Biochemist: The target is the short-chain dehydrogenase/reductase SDR from Rhodococcus opacus.

Target sequence: MVGLVNCAGTVMNEATADIALADFTRLHAVHIHGTLVWSQALVRSLDGRPGAIVNVGSIAGQFGHPRRIAYSSAKAAVHSMTKTMAVEWAAQGARVNAVAPG

Starting minibinder sequence: SSPAVERLRALAEAFARAARAARPELEISAEIVEEDGVTRLRIRLHDKDKGTNNTVSLRVDDDGNPSLDEKAESDDPDLPIPLLFIAN

Predicted complex (target, then binder):
């Protein structure tokens, strides 16, 4: 079985009231866009064969974490994206899971 | 080379083709290379618009498993490098 790990680790600590929209947007692109693009590339490369995708989320994406609005919301999106990809690609035997390191 | 390494080579080639289609601004390679008697998976991302290069070289054992303690060289920390592996 062949697989992919999506692991983007960029973190930003900033009070929610003070975060620049550009930094929020950039962090979302890193985690969300990166996870999507590599996952698309993997599933296309499987050409209908089974495979595995492990997305690295975060406990901060499942619970509130001060000063991490961009990181935490992006990781929450990664967990949600994982569920959608898992449902859509199950028929070809592609397993998609997330881990939530603390 | 082992059958697992050859499967990883085929995956790396197929992944790079699909990734190039998805990200036309990136020059992408994912290759199995032999250096100093060690098998490595080398992934290179060159962003043509930014002029940046992100590279990782992972040591790969005979079962196709990459070493987790290999180093990456990244000009753009906002462009993550995909980690490809063979698993049971």
């Amino acid at each position: 079985m062949v697989g992919l790990v999506n692991c983007a680790g960029t973190v930003m600590n900033e009070a929610t009231a003070d975060i620049a929209l550009a930094d929020f947007t950039r962090l979302h692109a890193v985690h969300i866009h990166g996870t999507l693009v590599w996952s698309q590339a993997l599933v296309r490369s499987l050409d209908g064969r089974p495979g595995a995708i492990v997305n690295v989320g975060s406990i901060a994406g499942q619970f509130g974490h001060p000063r991490r609005i961009a990181y935490s919301s992006a990781k929450a999106a990664v967990h949600s994206m994982t569920k959608t990809m898992a449902v859509e690609w199950a028929a070809q035997g592609a397993r998609v899971n997330a881990v939530a390191p603390g | 080379s082992s059958p697992a390494v050859e499967r990883l080579r085929a995956l790396a080639e197929a992944f790079a083709r699909a990734a190039r289609a998805a990200r036309p601004e990136l020059e992408i390679s994912a290759e199995i290379v032999e250096e100093d008697g060690v098998t490595r998976l080398r992934i290179r991302l060159h962003d043509k618009d930014k002029g940046t290069n992100n590279t990782v070289s992972l040591r790969v054992d005979d079962d196709g498993n990459p070493s987790l303690d290999e180093k990456a060289e990244s000009d753009d920390p906002d462009l993550p490098i995909p980690l490809l592996f063979i698993a049971n």

Structural biologist: Every complex discussed here is a computed model, and every binding outcome is a prediction rather than a measurement.

Biochemist: Should I expect Leu11Met+Asp78Asn+Leu83Glu to leave binding intact, or change it?

Structural biologist: Change it, much for the worse, by prediction. In the parent, binder Leu11 rests on target Val2, Asp78 forms a salt bridge with target Arg26, and the backbone of Leu83 pairs with target Val5. Asparagine gives up that salt bridge's charge, but the candidate has no reliable placement, and no single replacement can be blamed.

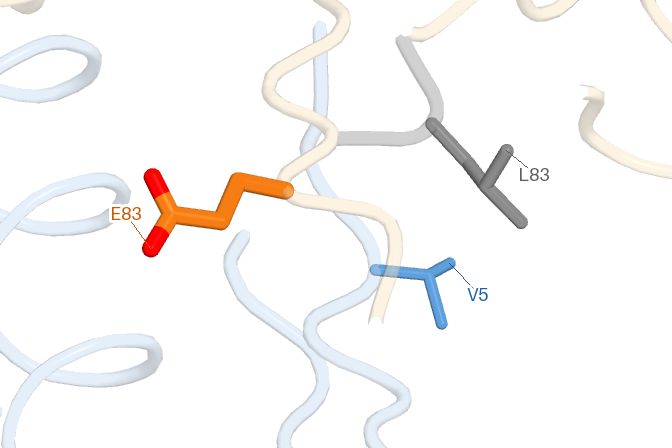
Leu83Glu near target Val5, overlaid on the parent's pose, with the old side chain gray, the new one orange and target residues blue. Each close-up shows one of several predicted models, with close polar atoms joined by dashes; only those that persist from model to model count as bonds in the text.

Biochemist: Does Phe85Met compromise recognition of the target?

Structural biologist: Yes, predicted recognition suffers. Binder Phe85 makes a backbone hydrogen bond to target Gly3 and lies against Gly3, Leu4 and Val5. The methionine candidate's position is uncertain, but a flexible chain probably covers this strand less well than a flat ring.

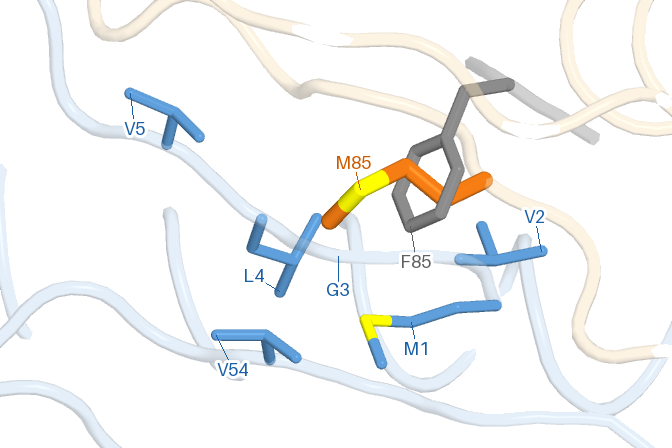
Phe85Met beside target Gly3, Leu4 and Val5.

Biochemist: Does the Phe15Leu candidate bind more tightly or more loosely than the parent?

Structural biologist: Far more loosely, the prediction says. From the binder's first helix, Phe15 reaches target Trp38, Ala41 and Leu42. Leucine yields no dependable complex, perhaps because it is too small to fill that hydrophobic patch.

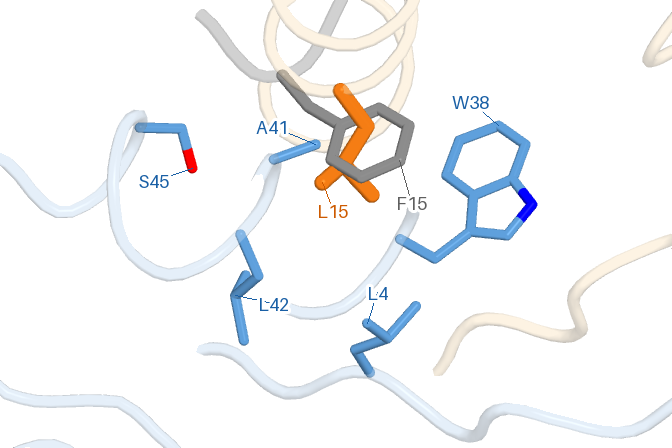
Phe15Leu among target Leu4, Trp38, Ala41 and Leu42.

Biochemist: Compared with the parent, does Phe85Ile improve binding?

Structural biologist: No, predicted binding declines sharply, and the model finds no convincing arrangement. Isoleucine is hydrophobic and suits strands, so I infer that the target's Gly3 to Val5 stretch needs the ring's breadth as well.

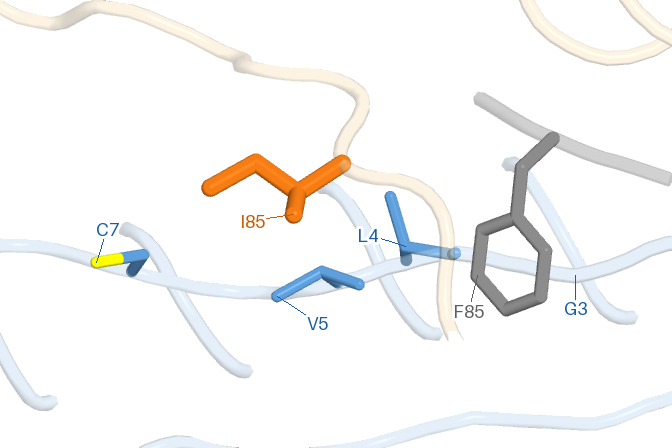
Phe85Ile overlaid on the parent's pose, near target Gly3, Leu4 and Val5.

Biochemist: How would you rate Ala22Leu as a change to binding?

Structural biologist: Beneficial, according to the prediction. Alanine, in the binder's first helix, only grazes target Val37 and Arg44. Leucine settles against both and also reaches Gln40 and Ala41, apparently filling spare room along the target helix. This candidate becomes the parent.

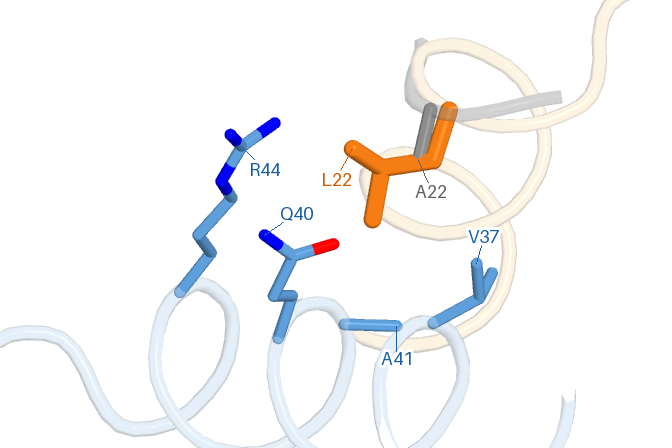
Ala22Leu with target Val37, Gln40, Ala41 and Arg44.

Biochemist: Should I expect Ala14Arg to alter binding?

Structural biologist: Yes, for the better, in the model. Binder Ala14 simply rests against target Ser45. Arginine keeps that contact and adds a hydrogen bond to the serine's backbone, which may outweigh the nearby positive charge of target Arg49. The replacement is carried forward.

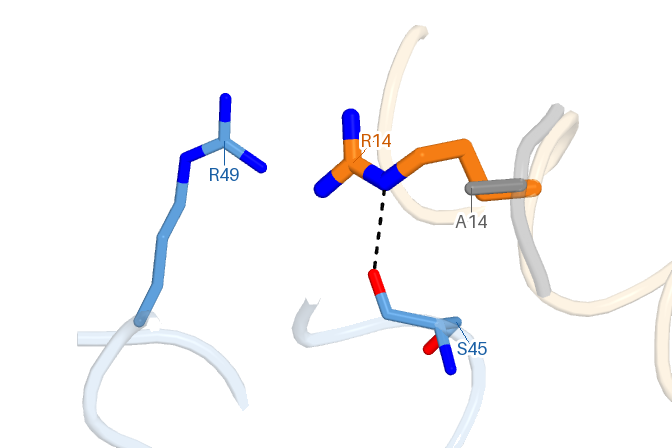
Ala14Arg beside target Ser45 and Arg49.

Biochemist: Does Leu83Lys compromise recognition?

Structural biologist: No, predicted recognition is essentially unaffected. On the binder's last strand, lysine loses leucine's packing against target Val5 and Cys7 but preserves the backbone hydrogen bond to Val5. That side-chain packing seems dispensable. The parent stays.

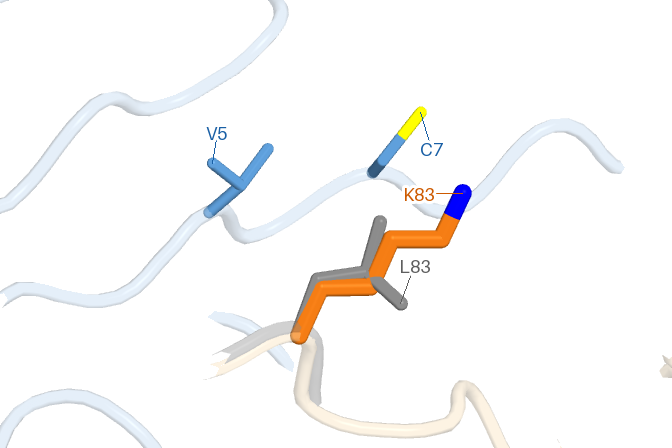
Leu83Lys near target Val5 and Cys7.

Biochemist: Is binding tighter or looser with Val56Ser?

Structural biologist: Tighter, as computed. Neither valine nor serine at this position in the binder's third strand has a steady contact with the target. Elsewhere, binder Pro80 loses its backbone hydrogen bond to target Trp38, and Leu83 leaves target Cys7, so the contacts don't explain the gain. This is the new parent.

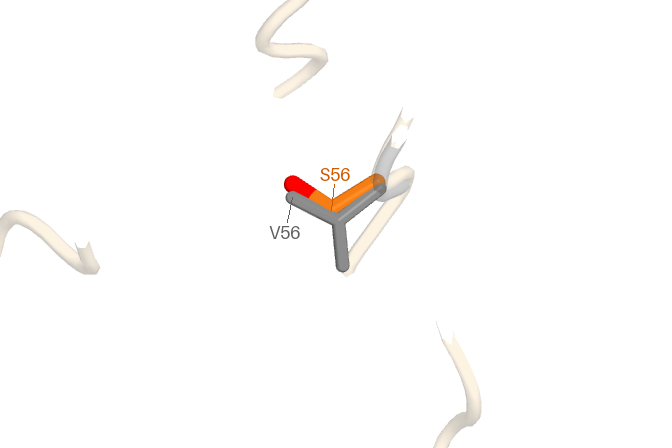
Val56Ser, with no target residue close enough to draw.

Biochemist: Does Ala21Glu+Leu79Ile+Leu83Lys improve on the parent?

Structural biologist: No, predicted binding is on a par. Binder Glu21 brushes target Arg44, which alanine does not, while Ile79 loses leucine's faint contact with target Trp38. Lys83 again keeps only its backbone pairing. Binder Pro80 regains its bond to Trp38 but leaves target Val30. These shifts may be minor or may cancel, and none of the replacements is adopted.

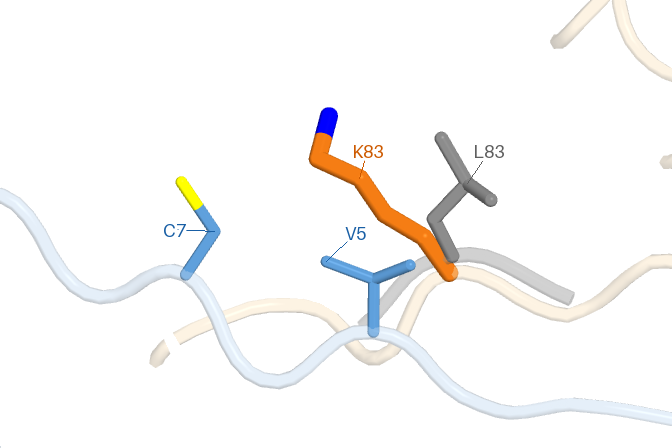
Leu83Lys, one of this candidate's replacements, beside target Val5 and Cys7.

Biochemist: How do you rate Leu26Trp+Leu83Trp+Phe85Leu?

Structural biologist: Very harmful, going by the prediction. Binder Trp26 packs against target Val37 and Trp38, where leucine merely skims Trp38, and Trp83 retains the contacts with target Val5. Leu85 keeps its backbone bond but loses the ring's packing on target Gly3, Leu4 and Val5, and binder Arg14 stops packing on target Ser45. The other Phe85 candidates make Leu85 a suspect, though this combination cannot isolate it.

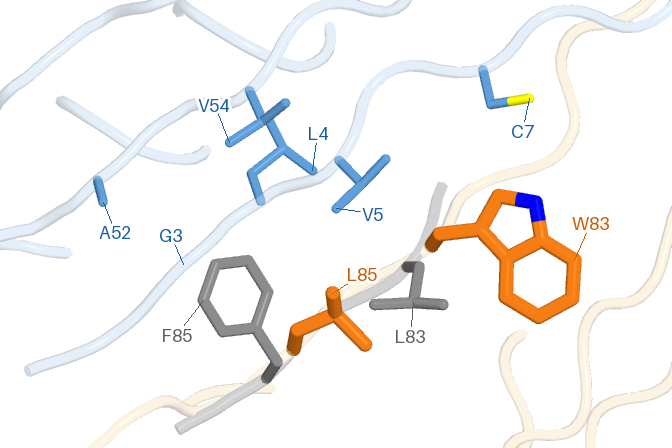
Phe85Leu and Leu83Trp along target Gly3, Leu4, Val5 and Cys7.

Biochemist: Should I expect Leu26Ala to leave binding intact?

Structural biologist: No, expect it to be far worse. Binder Leu26 has only glancing contact with target Trp38, yet the alanine candidate cannot be placed with confidence. Perhaps leucine supports the binder's own fold where the first strand follows the helix.

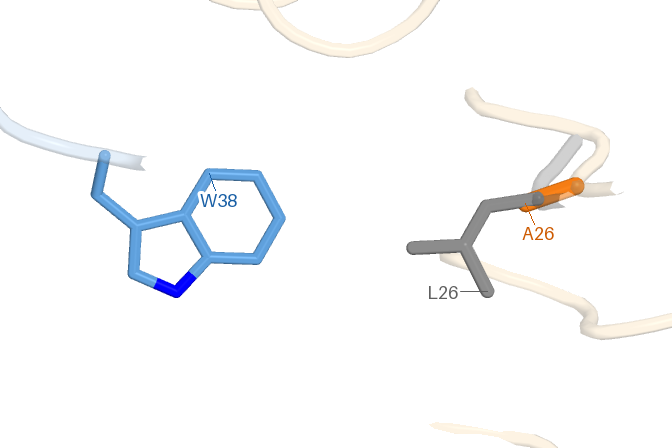
Leu26Ala overlaid on the parent's pose, near target Trp38.

Biochemist: Does Leu58Gln compromise recognition?

Structural biologist: Yes, severely, in the prediction. Neither residue at this site in the binder's third strand engages the target steadily, and binder Pro80 even recovers its bond to target Trp38. The interface offers no explanation, though a polar glutamine might disturb the binder's core.

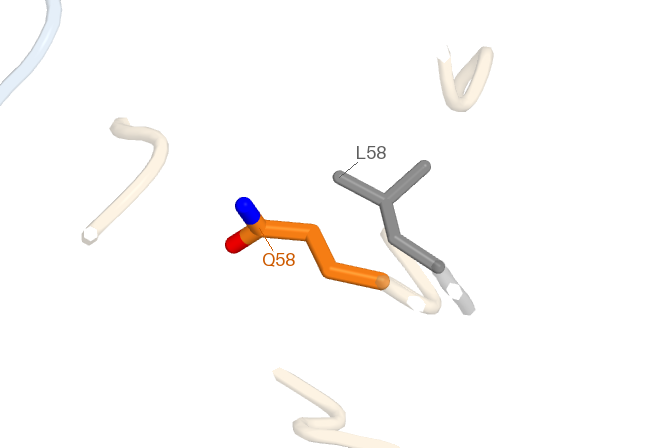
Leu58Gln, with no target residue within drawing range.

Biochemist: Does Ala21Glu alone bind more tightly or more loosely?

Structural biologist: Neither; it is predicted to bind about as well. Alanine at this helix position makes no lasting contact, whereas glutamate forms a salt bridge with target Arg44. Binder Ala18 gains contact with Arg44 and Asp78 bonds to target Thr10, while Leu84 leaves target Leu4. An ion pair that is probably exposed to water may be worth little, and the parent stands.

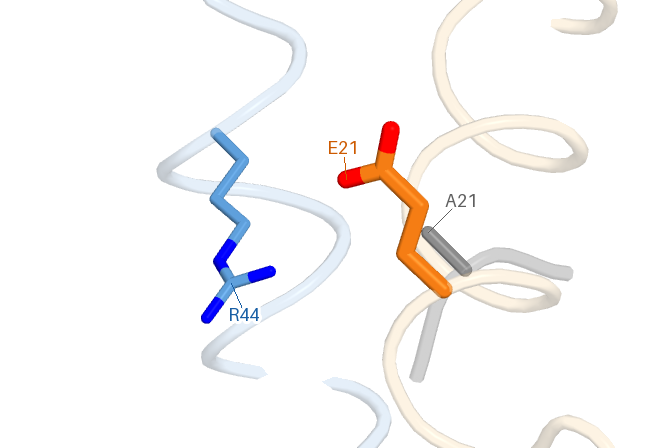
Ala21Glu beside target Arg44.

Biochemist: Does Ser74Ala bind better than the parent?

Structural biologist: No, computed binding declines. This position in the binder's fourth strand has no steady target contact before or after. The Pro80 bond to target Trp38 reappears, so that bond is a poor guide, and the contacts leave the decline unexplained.

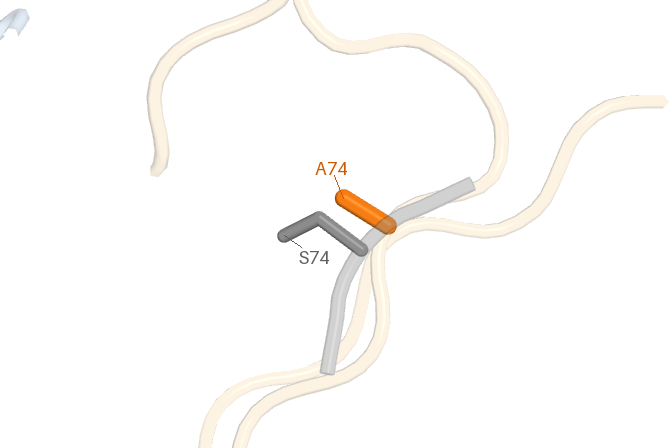
Ser74Ala, with no target residue near enough to show.

Biochemist: What is your rating of Ile28Leu?

Structural biologist: Harmful, the model suggests. Both side chains pack against target Trp38 from the binder's first strand, but binder Leu84 loses contact with target Leu4. Isoleucine's branch near the backbone favors strands, and may hold this region in better shape.

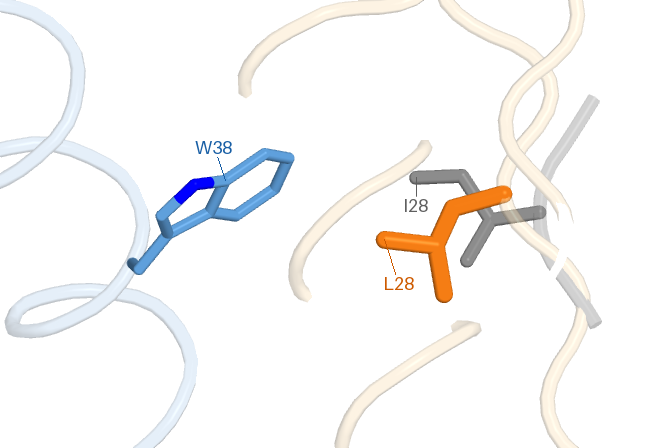
Ile28Leu against target Trp38.

Biochemist: On the present parent, should I expect Phe15Leu to change binding?

Structural biologist: Yes, it is again predicted to be far worse, with no trustworthy placement. Here binder Phe15 touches target Leu4 as well as Trp38, Ala41 and Leu42, spanning strand and helix. The gains elsewhere apparently cannot make up for losing the ring.

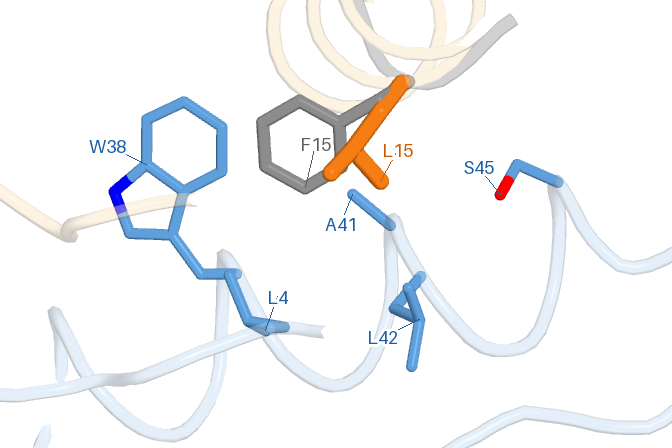
Phe15Leu with target Leu4, Trp38, Ala41, Leu42 and Ser45.

Biochemist: And does Phe85Ile compromise recognition in this background?

Structural biologist: Yes, modelled recognition is weaker. Isoleucine retains the backbone bond and packing at target Gly3 but loses Leu4 and Val5, and binder Leu84 also slips off Leu4. This supports the idea that the ring's reach matters beyond backbone pairing.

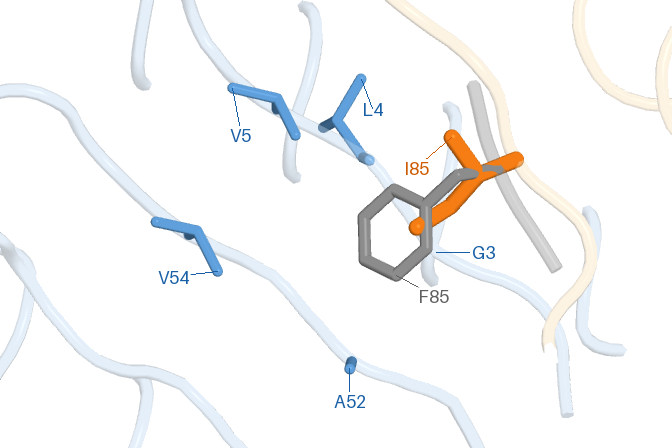
Phe85Ile beside target Gly3, Leu4 and Val5.

Biochemist: Does Leu11Ala+Asp47Asn+Leu83Lys bind more tightly or more loosely than the parent?

Structural biologist: More tightly, by prediction. Binder Ala11 still touches target Val2, position 47 has no steady target contact either way, and Lys83 trades away packing on target Val5 while keeping its backbone bond. Binder Arg14 moves from target Ser45 to Arg49, Phe15 leaves target Leu4, and Pro80 bonds to target Trp38. These shifts give no clear reason for the gain. Leu83Lys alone is neutral on an earlier parent, and no single replacement can take the credit. All three are carried forward.

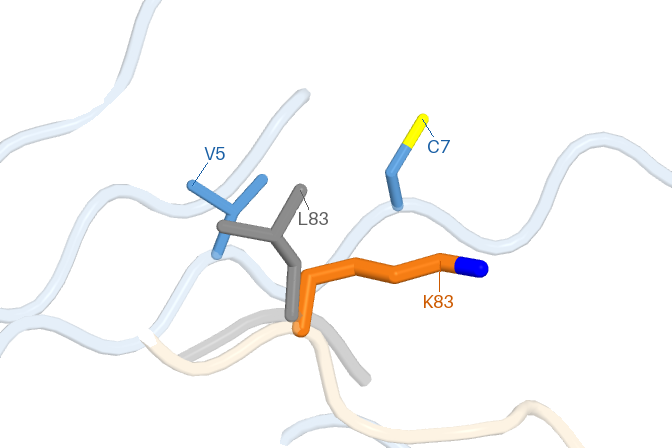
Leu83Lys, as part of this combination, near target Val5 and Cys7.

Biochemist: Does Asp78Val improve binding over the parent?

Structural biologist: No, predicted binding falls. In a binder loop, Asp78 packs against target Arg26 and Val30 and pairs its charge with the arginine. Valine touches target Ala29 instead. Binder Leu79 gains target Val37 and Trp38, and Lys83 gains Cys7, but Ala19 leaves Trp38 and Pro80 leaves Ala8. The new packing seemingly cannot replace the salt bridge, so the parent is retained.

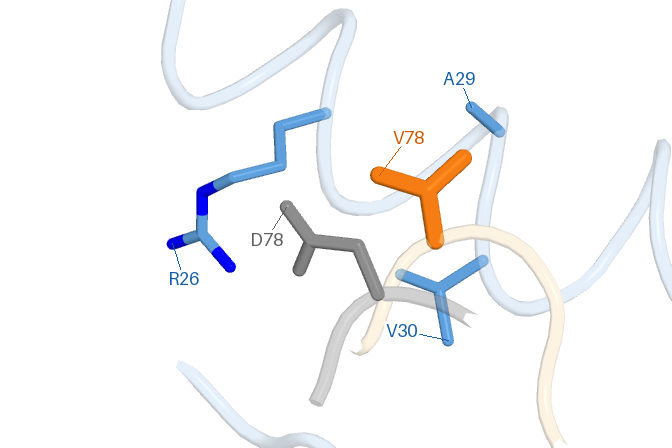
Asp78Val near target Arg26, Ala29 and Val30.

Biochemist: Which design is best overall?

Structural biologist: The one carrying Leu11Ala+Ala14Arg+Ala22Leu+Asp47Asn+Val56Ser+Leu83Lys. It is predicted to bind far better than the starting design, with a confidently modelled interface.

Final sequence: SSPAVERLRAAAERFARAARALRPELEISAEIVEEDGVTRLRIRLHNKDKGTNNTSSLRVDDDGNPSLDEKAESDDPDLPIPKLFIAN

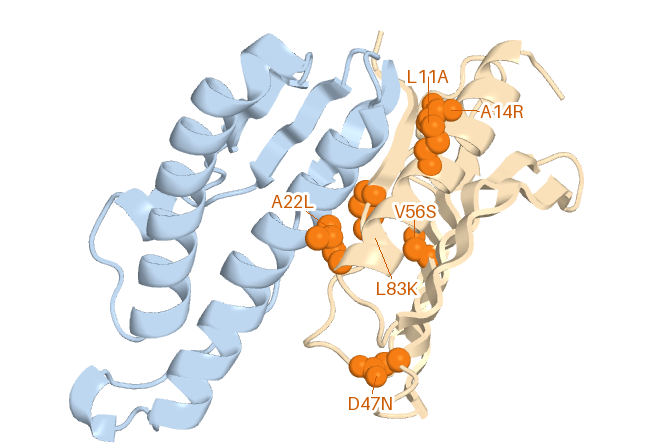
The whole final complex, with the target pale blue, the binder pale orange and side chains that differ from the start as orange spheres.

Biochemist: What does this target want from a binder?

Structural biologist: The predictions favor a strand that pairs with the target's first residues, through backbone bonds from binder positions 83, 85 and 87 to target Val5, Gly3 and Met1. Position 85 does best with phenylalanine's broad ring, whereas 83 tolerates lysine.

They also favor hydrophobic cover around target Trp38, supplied by binder Phe15, Ala19, Ile28, Leu45 and Pro82, with the ring at 15 and isoleucine at 28 preferred over leucine. Along the same target helix, leucine at binder position 22 and arginine at 14 do better than alanine. Aspartate at binder position 78 suits target Arg26, although an added salt bridge to Arg44 brings no predicted gain.

The models argue against shrinking either phenylalanine or removing the charge at 78. They also caution against treating residues with little target contact as free to change: serine is favored at binder position 56, but alanine at 26, glutamine at 58 and alanine at 74 all weaken predicted binding.